The target is an HU family DNA-binding protein from Treponema.

Target sequence: MKKKLSKVDIIDSVYRNNPQYQLKQITGITNLFLEELSLLLKKGTPIEIRGLGSFDFVVLHGKKNARNPKTGERVLTADRCKIRFKPGKELKEALLKLNTKEF

Starting minibinder sequence: SDEDEAAAKSGNSIPHIFIRSWARFLEEEAKKAKTKAEREDVKKMIDQALPVFADFAEKGSKSVARHARKEMPFLEKLYAALN

A model of the two together, with the target as the first chain:
Amino acid sequence: MKKKLSKVDIIDSVYRNNPQYQLKQITGITNLFLEELSLLLKKGTPIEIRGLGSFDFVVLHGKKNARNPKTGERVLTADRCKIRFKPGKELKEALLKLNTKEF
Amino acid sequence: SDEDEAAAKSGNSIPHIFIRSWARFLEEEAKKAKTKAEREDVKKMIDQALPVFADFAEKGSKSVARHARKEMPFLEKLYAALN
Repeated sequence: MKKKLSKVDIIDSVYRNNPQYQLKQITGITNLFLEELSLLLKKGTPIEIRGLGSFDFVVLHGKKNARNPKTGERVLTADRCKIRFKPGKELKEALLKLNTKEF
Repeated sequence: SDEDEAAAKSGNSIPHIFIRSWARFLEEEAKKAKTKAEREDVKKMIDQALPVFADFAEKGSKSVARHARKEMPFLEKLYAALN
């Protein structure tokens, strides 16, 4: 099973590979970049990252005839958005080569 | 692509966000620097950023390149103010 990395682990990896930059500079830029990215995604902005893939949005349609299983009352579940990541070509090709038994 | 071009025109492409975030970080660090050692530290970080901004100015889209060229004189002013 592969270990899940945090933001701090990724920042440390960037620093290890780029020690000419101060760790606090890498950390500060990363945090500001992620904050801006988060704000854009919260607004429904599609985002393409060349070499990685793209973020877009899918509408999940609500149900009009559902019932609350505890009360029996009819409920209307609202439409909502889900973020979808679509890997780019290079990433897709790499995924085909992964050893599926490790997952 | 058309999506990249539209995002670049709005100032929200990935390179724009990166350039903006780096410039804002350096501005905030410059404001915080009080001692000579702290000021020299920020000057070093500006020196490390400027070649990357120059690369964006050379190789980026028209909009990204314009943004990078606008930020570079600002970073030089921060550097000078830290002397």

All structures and effects on binding described here come from calculation, not experiment.

## Mutant 1: V42A+M45F

What does V42A+M45F do in the binder's third helix, where Val42 has no lasting partner and Met45 rests against target Gln22, Lys24 and Gln25? It is predicted to weaken binding, so the starting design stays. Phe45 keeps the same neighbors, but binder Asp41 loses its bonds to target Gln22 and Lys24, perhaps crowded by the rigid ring.

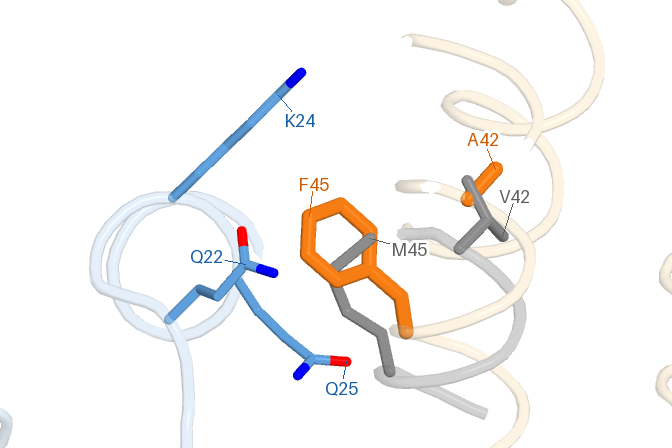
M45F and V42A with target Gln22, Lys24 and Gln25, showing old side chains in gray, new ones in orange and target residues in blue. These views use one predicted model apiece and draw its polar contacts as dashes; the description keeps to bonds found in a majority of the models.

## Mutant 2: D4S+Q48N

Binder Asp4 forms a salt bridge with target Arg50, while binder Gln48 touches target Tyr21 and hydrogen-bonds to Gln25 and the Gln20 backbone. What if D4S+Q48N shortens both? The pair comes out behind in the prediction. Its placement is too uncertain to interpret, though lost charge or reach could be responsible.

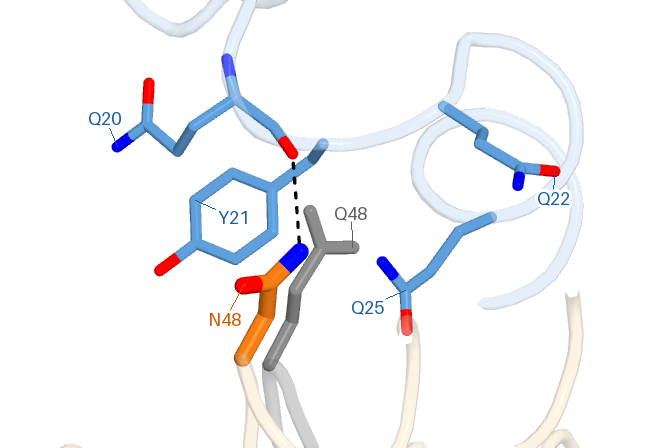
Q48N beside target Gln20, Tyr21, Gln22 and Gln25.

## Mutant 3: S21A+W22Y

In the binder's second helix, Ser21 touches target Leu32, and Trp22 lies against target Tyr21, Gln25 and Ile29, hydrogen-bonding to Gln25. How does S21A+W22Y fare? The calculation favors it, making it the best design so far.

Ala21 reaches target Phe33 as well as Leu32, while Tyr22 keeps only Ile29. Alanine suits both a helix and greasy surroundings, which may outweigh the lost contacts, but either substitution could supply the gain.

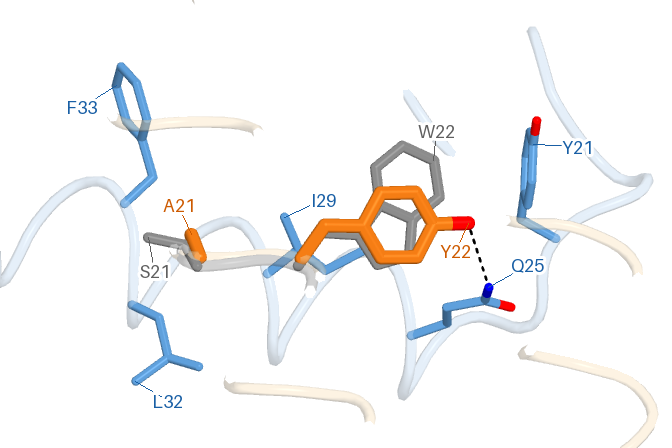
W22Y and S21A among target Tyr21, Gln25, Ile29, Leu32 and Phe33.

## Mutant 4: E28Q

Further along that helix, Glu28 only grazes target Leu32. Does removing its charge with E28Q matter? The substitution is predicted to be advantageous and is kept. Gln28 makes the same glancing contact, so the contacts offer no explanation. One possibility is less repulsion from the acidic residues on the target's helix.

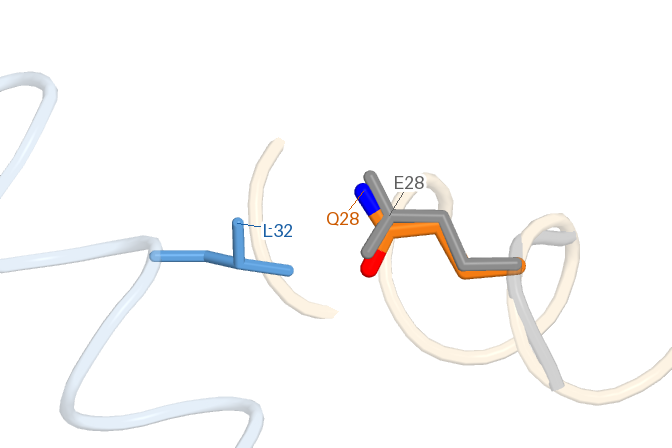
E28Q near target Leu32.

## Mutant 5: E3I

What about E3I, at a first-helix position with no consistent hold on the target? This is a better predicted binder and becomes the best design so far. Ile3 settles against target Pro46, Ile47 and Glu48, at the start of a strand. It probably buries nonpolar surface where glutamate would meet a like charge.

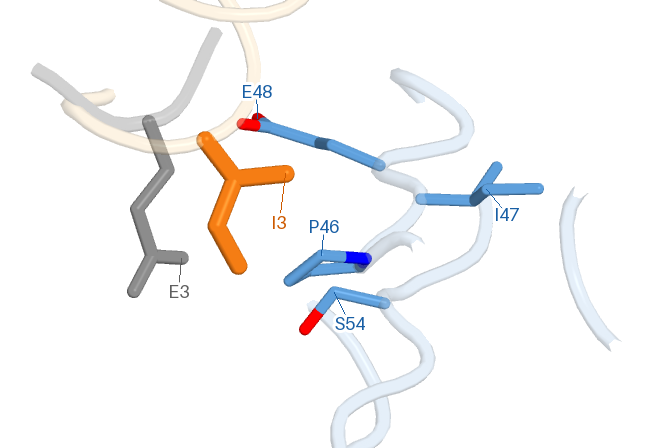
E3I with target Pro46, Ile47, Glu48 and Ser54.

## Mutant 6: N12F+Q28V

Asn12, in a binder loop, leans on target Leu40, and binder Gln28 brushes target Leu32. What happens when N12F+Q28V makes both hydrophobic? The calculation strongly disfavors it.

Phe12 retains Leu40 and forms backbone hydrogen bonds with target Pro46 and Glu48, while Val28 disengages. Binder Phe18 loses target Phe33, and binder Arg24 loses its salt bridge to target Glu35. The binder seems to shift at the expense of its central helix.

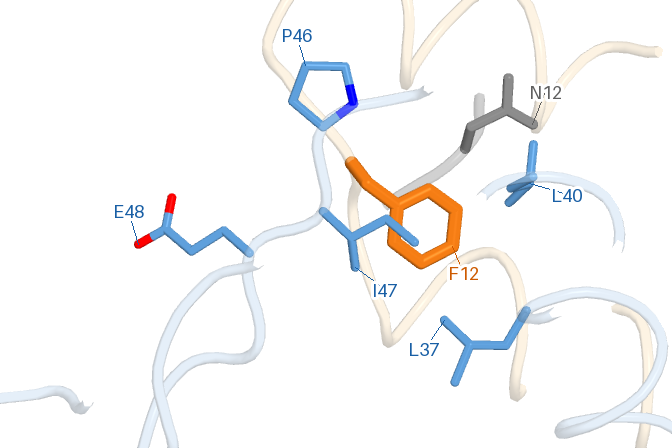
N12F, with the old binder laid onto the new pose, near target Leu37, Leu40, Pro46, Ile47 and Glu48.

## Mutant 7: A6E+D41N

Binder Ala6 has no regular target partner, whereas Asp41, in the third helix, hydrogen-bonds to target Gln22 and pairs with Lys24. Where does A6E+D41N land? It falls behind in the prediction. Asn41 keeps the hydrogen bond but loses the salt bridge, and Glu6 gains nothing. Either change in charge could carry the cost.

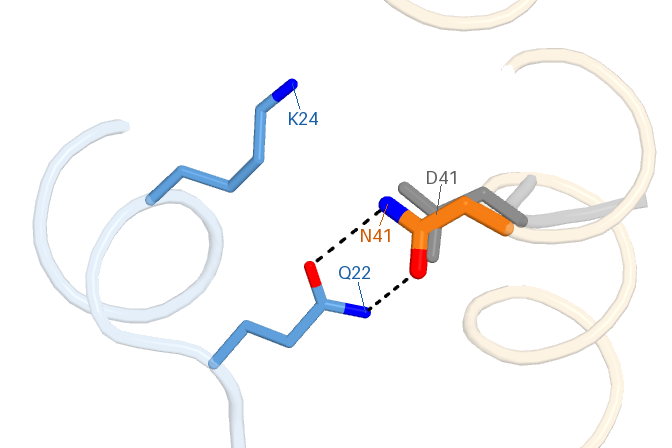
D41N beside target Gln22 and Lys24.

## Mutant 8: D4R

In the best design so far, Asp4 sits against the similarly charged target Glu48 and makes a backbone hydrogen bond to it. What does reversing the charge with D4R do? The prediction hardly moves, and Asp4 stays. Arg4 keeps the hydrogen bond and adds a salt bridge to Glu48, but also approaches the positive target Arg50, so the effects may cancel.

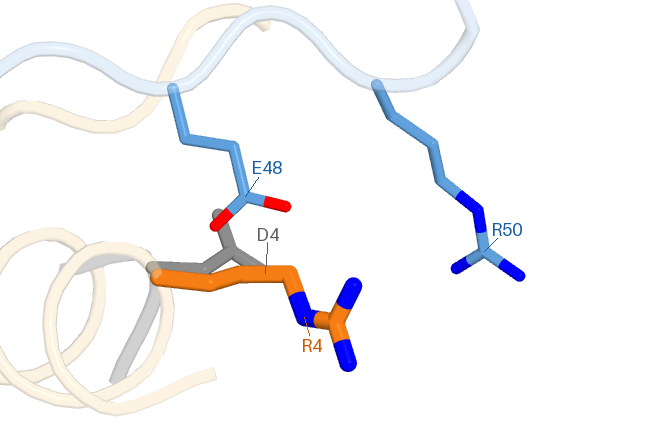
D4R with target Glu48 and Arg50.

## Mutant 9: D55G

Does D55G register, given that Asp55 in the binder's third helix has no persistent target contact? It is predicted to be tolerated, without a gain, and is not adopted. Gly55 is equally uninvolved, and any added flexibility appears to matter little.

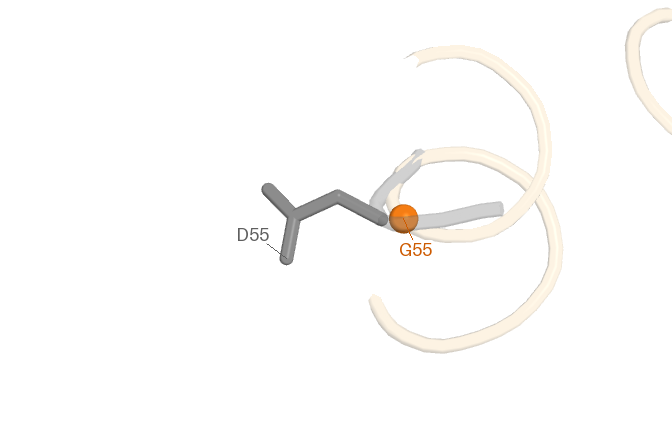
D55G, with no target residue close enough to draw.

## Mutant 10: M45A

Binder Met45 lies across target Lys24 and Gln25. What if M45A trims it to a methyl group? The result is a poorer predicted binder. Ala45 just skims Gln25, binder Phe25 loses touch with Lys24, and binder Asp41 loses both its polar links. Since those links also vanished in the mutant with Phe45, flexible methionine may be what best organizes this patch.

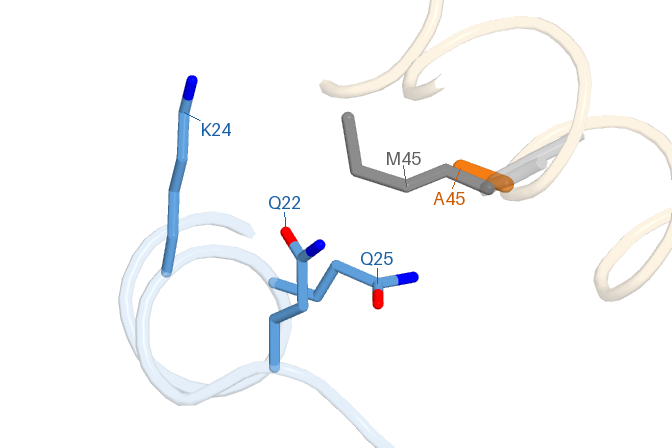
M45A beside target Gln22, Lys24 and Gln25.

## Mutant 11: R20I+V52I

Arg20, in the binder's second helix, forms a salt bridge with target Glu36, and Val52, in the third, lightly touches target Tyr21. How does R20I+V52I compare? It is predicted to be very damaging, and no reliable arrangement of the complex emerges. Isoleucine cannot replace the charge pair, although extra bulk at position 52 could also contribute.

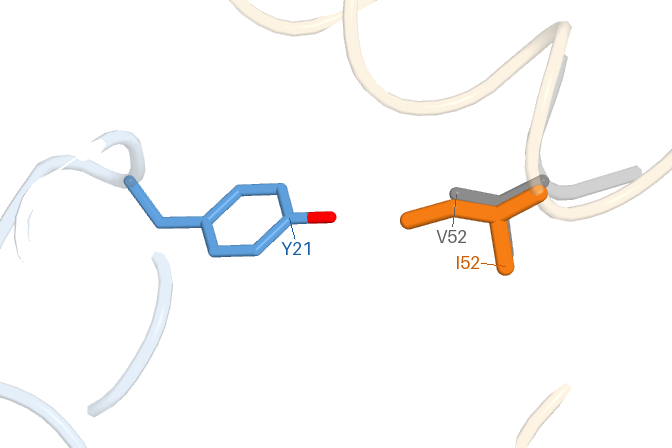
V52I near target Tyr21.

## Mutant 12: D41N+A49G

What comes of D41N+A49G, which alters the binder's link to target Gln22 and Lys24 along with an unengaged third-helix alanine? It comes out level in the prediction and is not kept. Asn41 again holds Gln22 without the salt bridge, and Gly49 finds no partner. That bridge thus looks dispensable, which casts some suspicion on A6E in mutant 7.

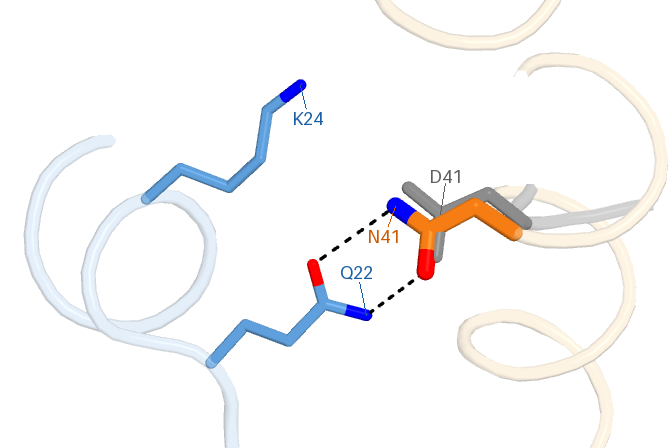
D41N with target Gln22 and Lys24.

## Mutant 13: R20N+A21E

Binder Arg20 pairs with target Glu36, and its neighbor Ala21 nestles against target Leu32 and Phe33. What is the effect of R20N+A21E? It is predicted to weaken binding greatly, leaving the binder's position unresolved. Plausibly, it is costly both to remove a salt bridge and to push a negative charge into a hydrophobic patch.

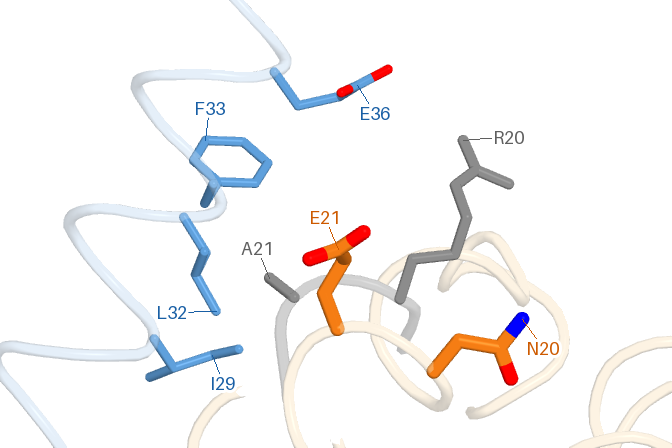
A21E and R20N among target Ile29, Leu32, Phe33 and Glu36.

## Mutant 14: A8S+R20N

And A8S+R20N, which replaces the same partner of target Glu36 together with a first-helix alanine outside the interface? This mutant comes out far behind in the prediction.

Neither new residue engages the target. Binder Arg24 also loses its bridge to target Glu35, and the hydrogen bond to target Gln25 passes from binder Gln48 to Tyr22. Losing Arg20 is the likely common cause in mutants 11, 13 and 14, though none changes it alone.

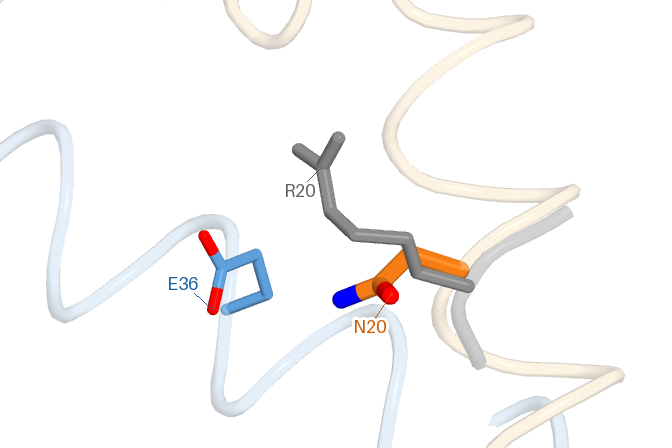
R20N near target Glu36.

## Mutant 15: E29K

Glu29, late in the binder's second helix, forms a salt bridge with target Lys24. How does the charge reversal E29K play out? It is heavily disfavored by the calculation. The modelled complex is too uncertain to show new contacts, but turning an attraction into repulsion between two lysines is a likely cause.

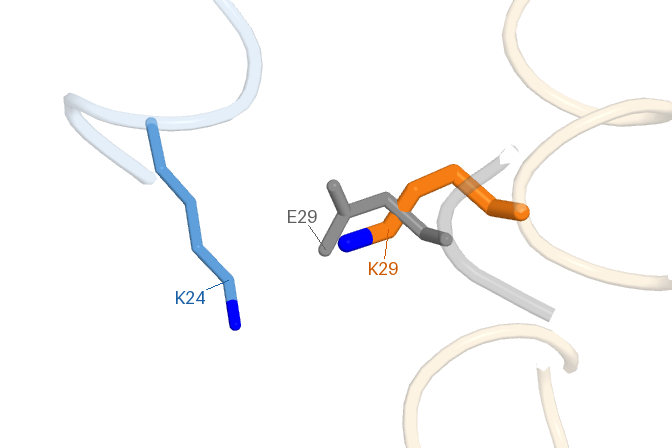
E29K beside target Lys24.

## Mutant 16: A54G

What does A54G change in the binder's third helix, where Ala54 has no stable contact with the target? It is predicted to be neutral, and alanine stays. Gly54 has no partner either, so the missing methyl group probably contributes little to the interface.

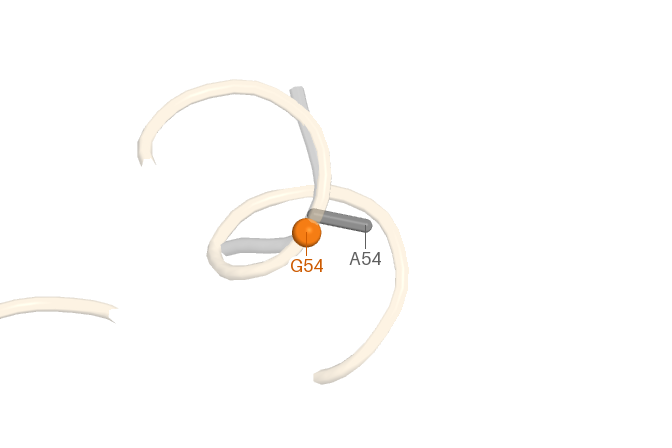
A54G, with no target residue near enough to show.

## Mutant 17: I3E+Y22A

Binder Ile3 covers target Pro46, Ile47 and Glu48, while binder Tyr22 rests on target Ile29. What follows from I3E+Y22A? It makes a much poorer predicted binder.

Glu3 gives up that packing and faces the negative Glu48. Ala22 still touches Ile29, but binder Gln48 loses its hydrogen bond to target Gln25. Undoing mutant 5 probably explains part of the drop, leaving the tyrosine ring's share unknown.

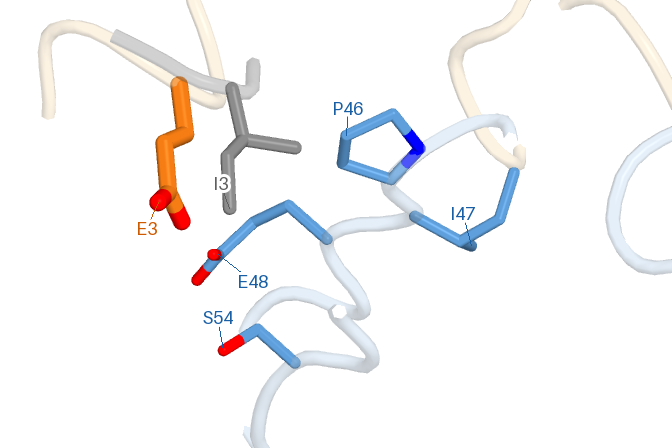
I3E with target Pro46, Ile47, Glu48 and Ser54.

## Mutant 18: F18V

Phe18, in the binder's second helix, spans target Ile29 and Phe33. How does a smaller hydrophobic residue, F18V, perform? It is predicted to be severely damaging. Val18 reaches only Phe33, which binder Ala21 no longer touches, and binder Tyr22 replaces Gln48 in bonding to target Gln25. Valine likely leaves the hydrophobic center underfilled, and its branched shape is less suited to a helix.

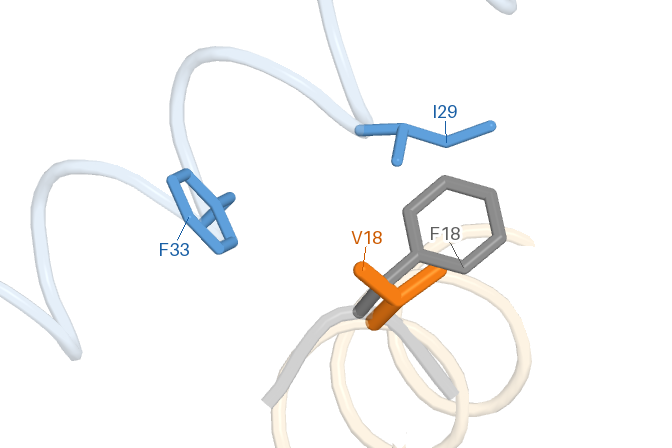
F18V against target Ile29 and Phe33.

## Mutant 19: D4Q

Binder Asp4 still lies close to the negative target Glu48. Does neutralizing it with D4Q make a difference? The prediction is essentially unchanged, so Asp4 remains. Gln4 preserves the packing and backbone hydrogen bond with Glu48, as arginine did, suggesting that charge matters little here.

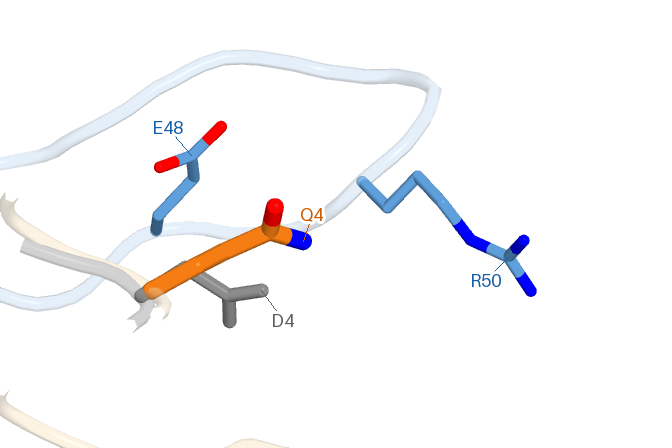
D4Q with target Glu48 and Arg50.

## What this target wants from a binder

The best design overall is mutant 5, which carries E3I+S21A+W22Y+E28Q. It is a far better predicted binder than the starting design, with a confidently modelled interface.

Final sequence: SDIDEAAAKSGNSIPHIFIRAYARFLEQEAKKAKTKAEREDVKKMIDQALPVFADFAEKGSKSVARHARKEMPFLEKLYAALN

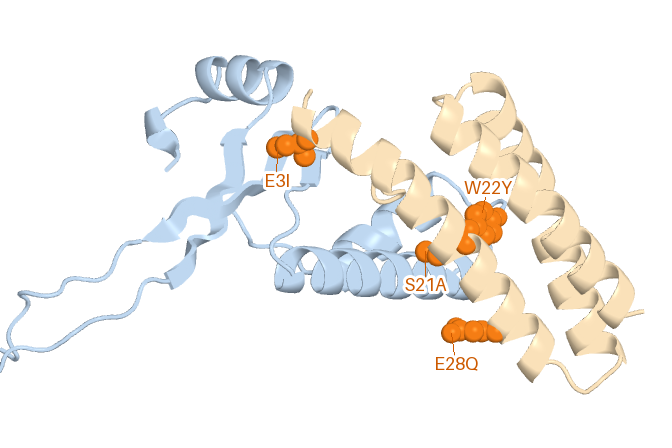
The final complex, with the target in pale blue, the binder in pale orange and side chains that differ from the start as orange spheres.

The predictions favor a hydrophobic face on the binder's second helix, where Ile14, Ile17, Phe18, Ala21, Tyr22 and Phe25 together cover target Ile29, Leu32, Phe33, Leu40 and Ile49. A large ring is preferred to valine at 18, and a small nonpolar residue at 21 does well in combination with tyrosine at 22. Isoleucine at binder position 3 extends the interface onto the target's strand, and neutral glutamine is preferred to glutamate at 28.

Around that center, the favored design matches charges: binder Arg20 and Arg24 meet target Glu36 and Glu35, and binder Glu29 meets target Lys24. The third helix adds a flexible Met45 and a long, hydrogen-bonding Gln48 near target Gln25. Charge seems less important at binder positions 4 and 41, and positions 54 and 55 each accept glycine.

The calculations argue against reversing the charge at binder position 29 or shrinking Phe18 or Met45. With less certainty, because these substitutions came in pairs, they also argue against removing Arg20, burying a charge at 21, shortening Gln48, or placing phenylalanine at 12 or 45.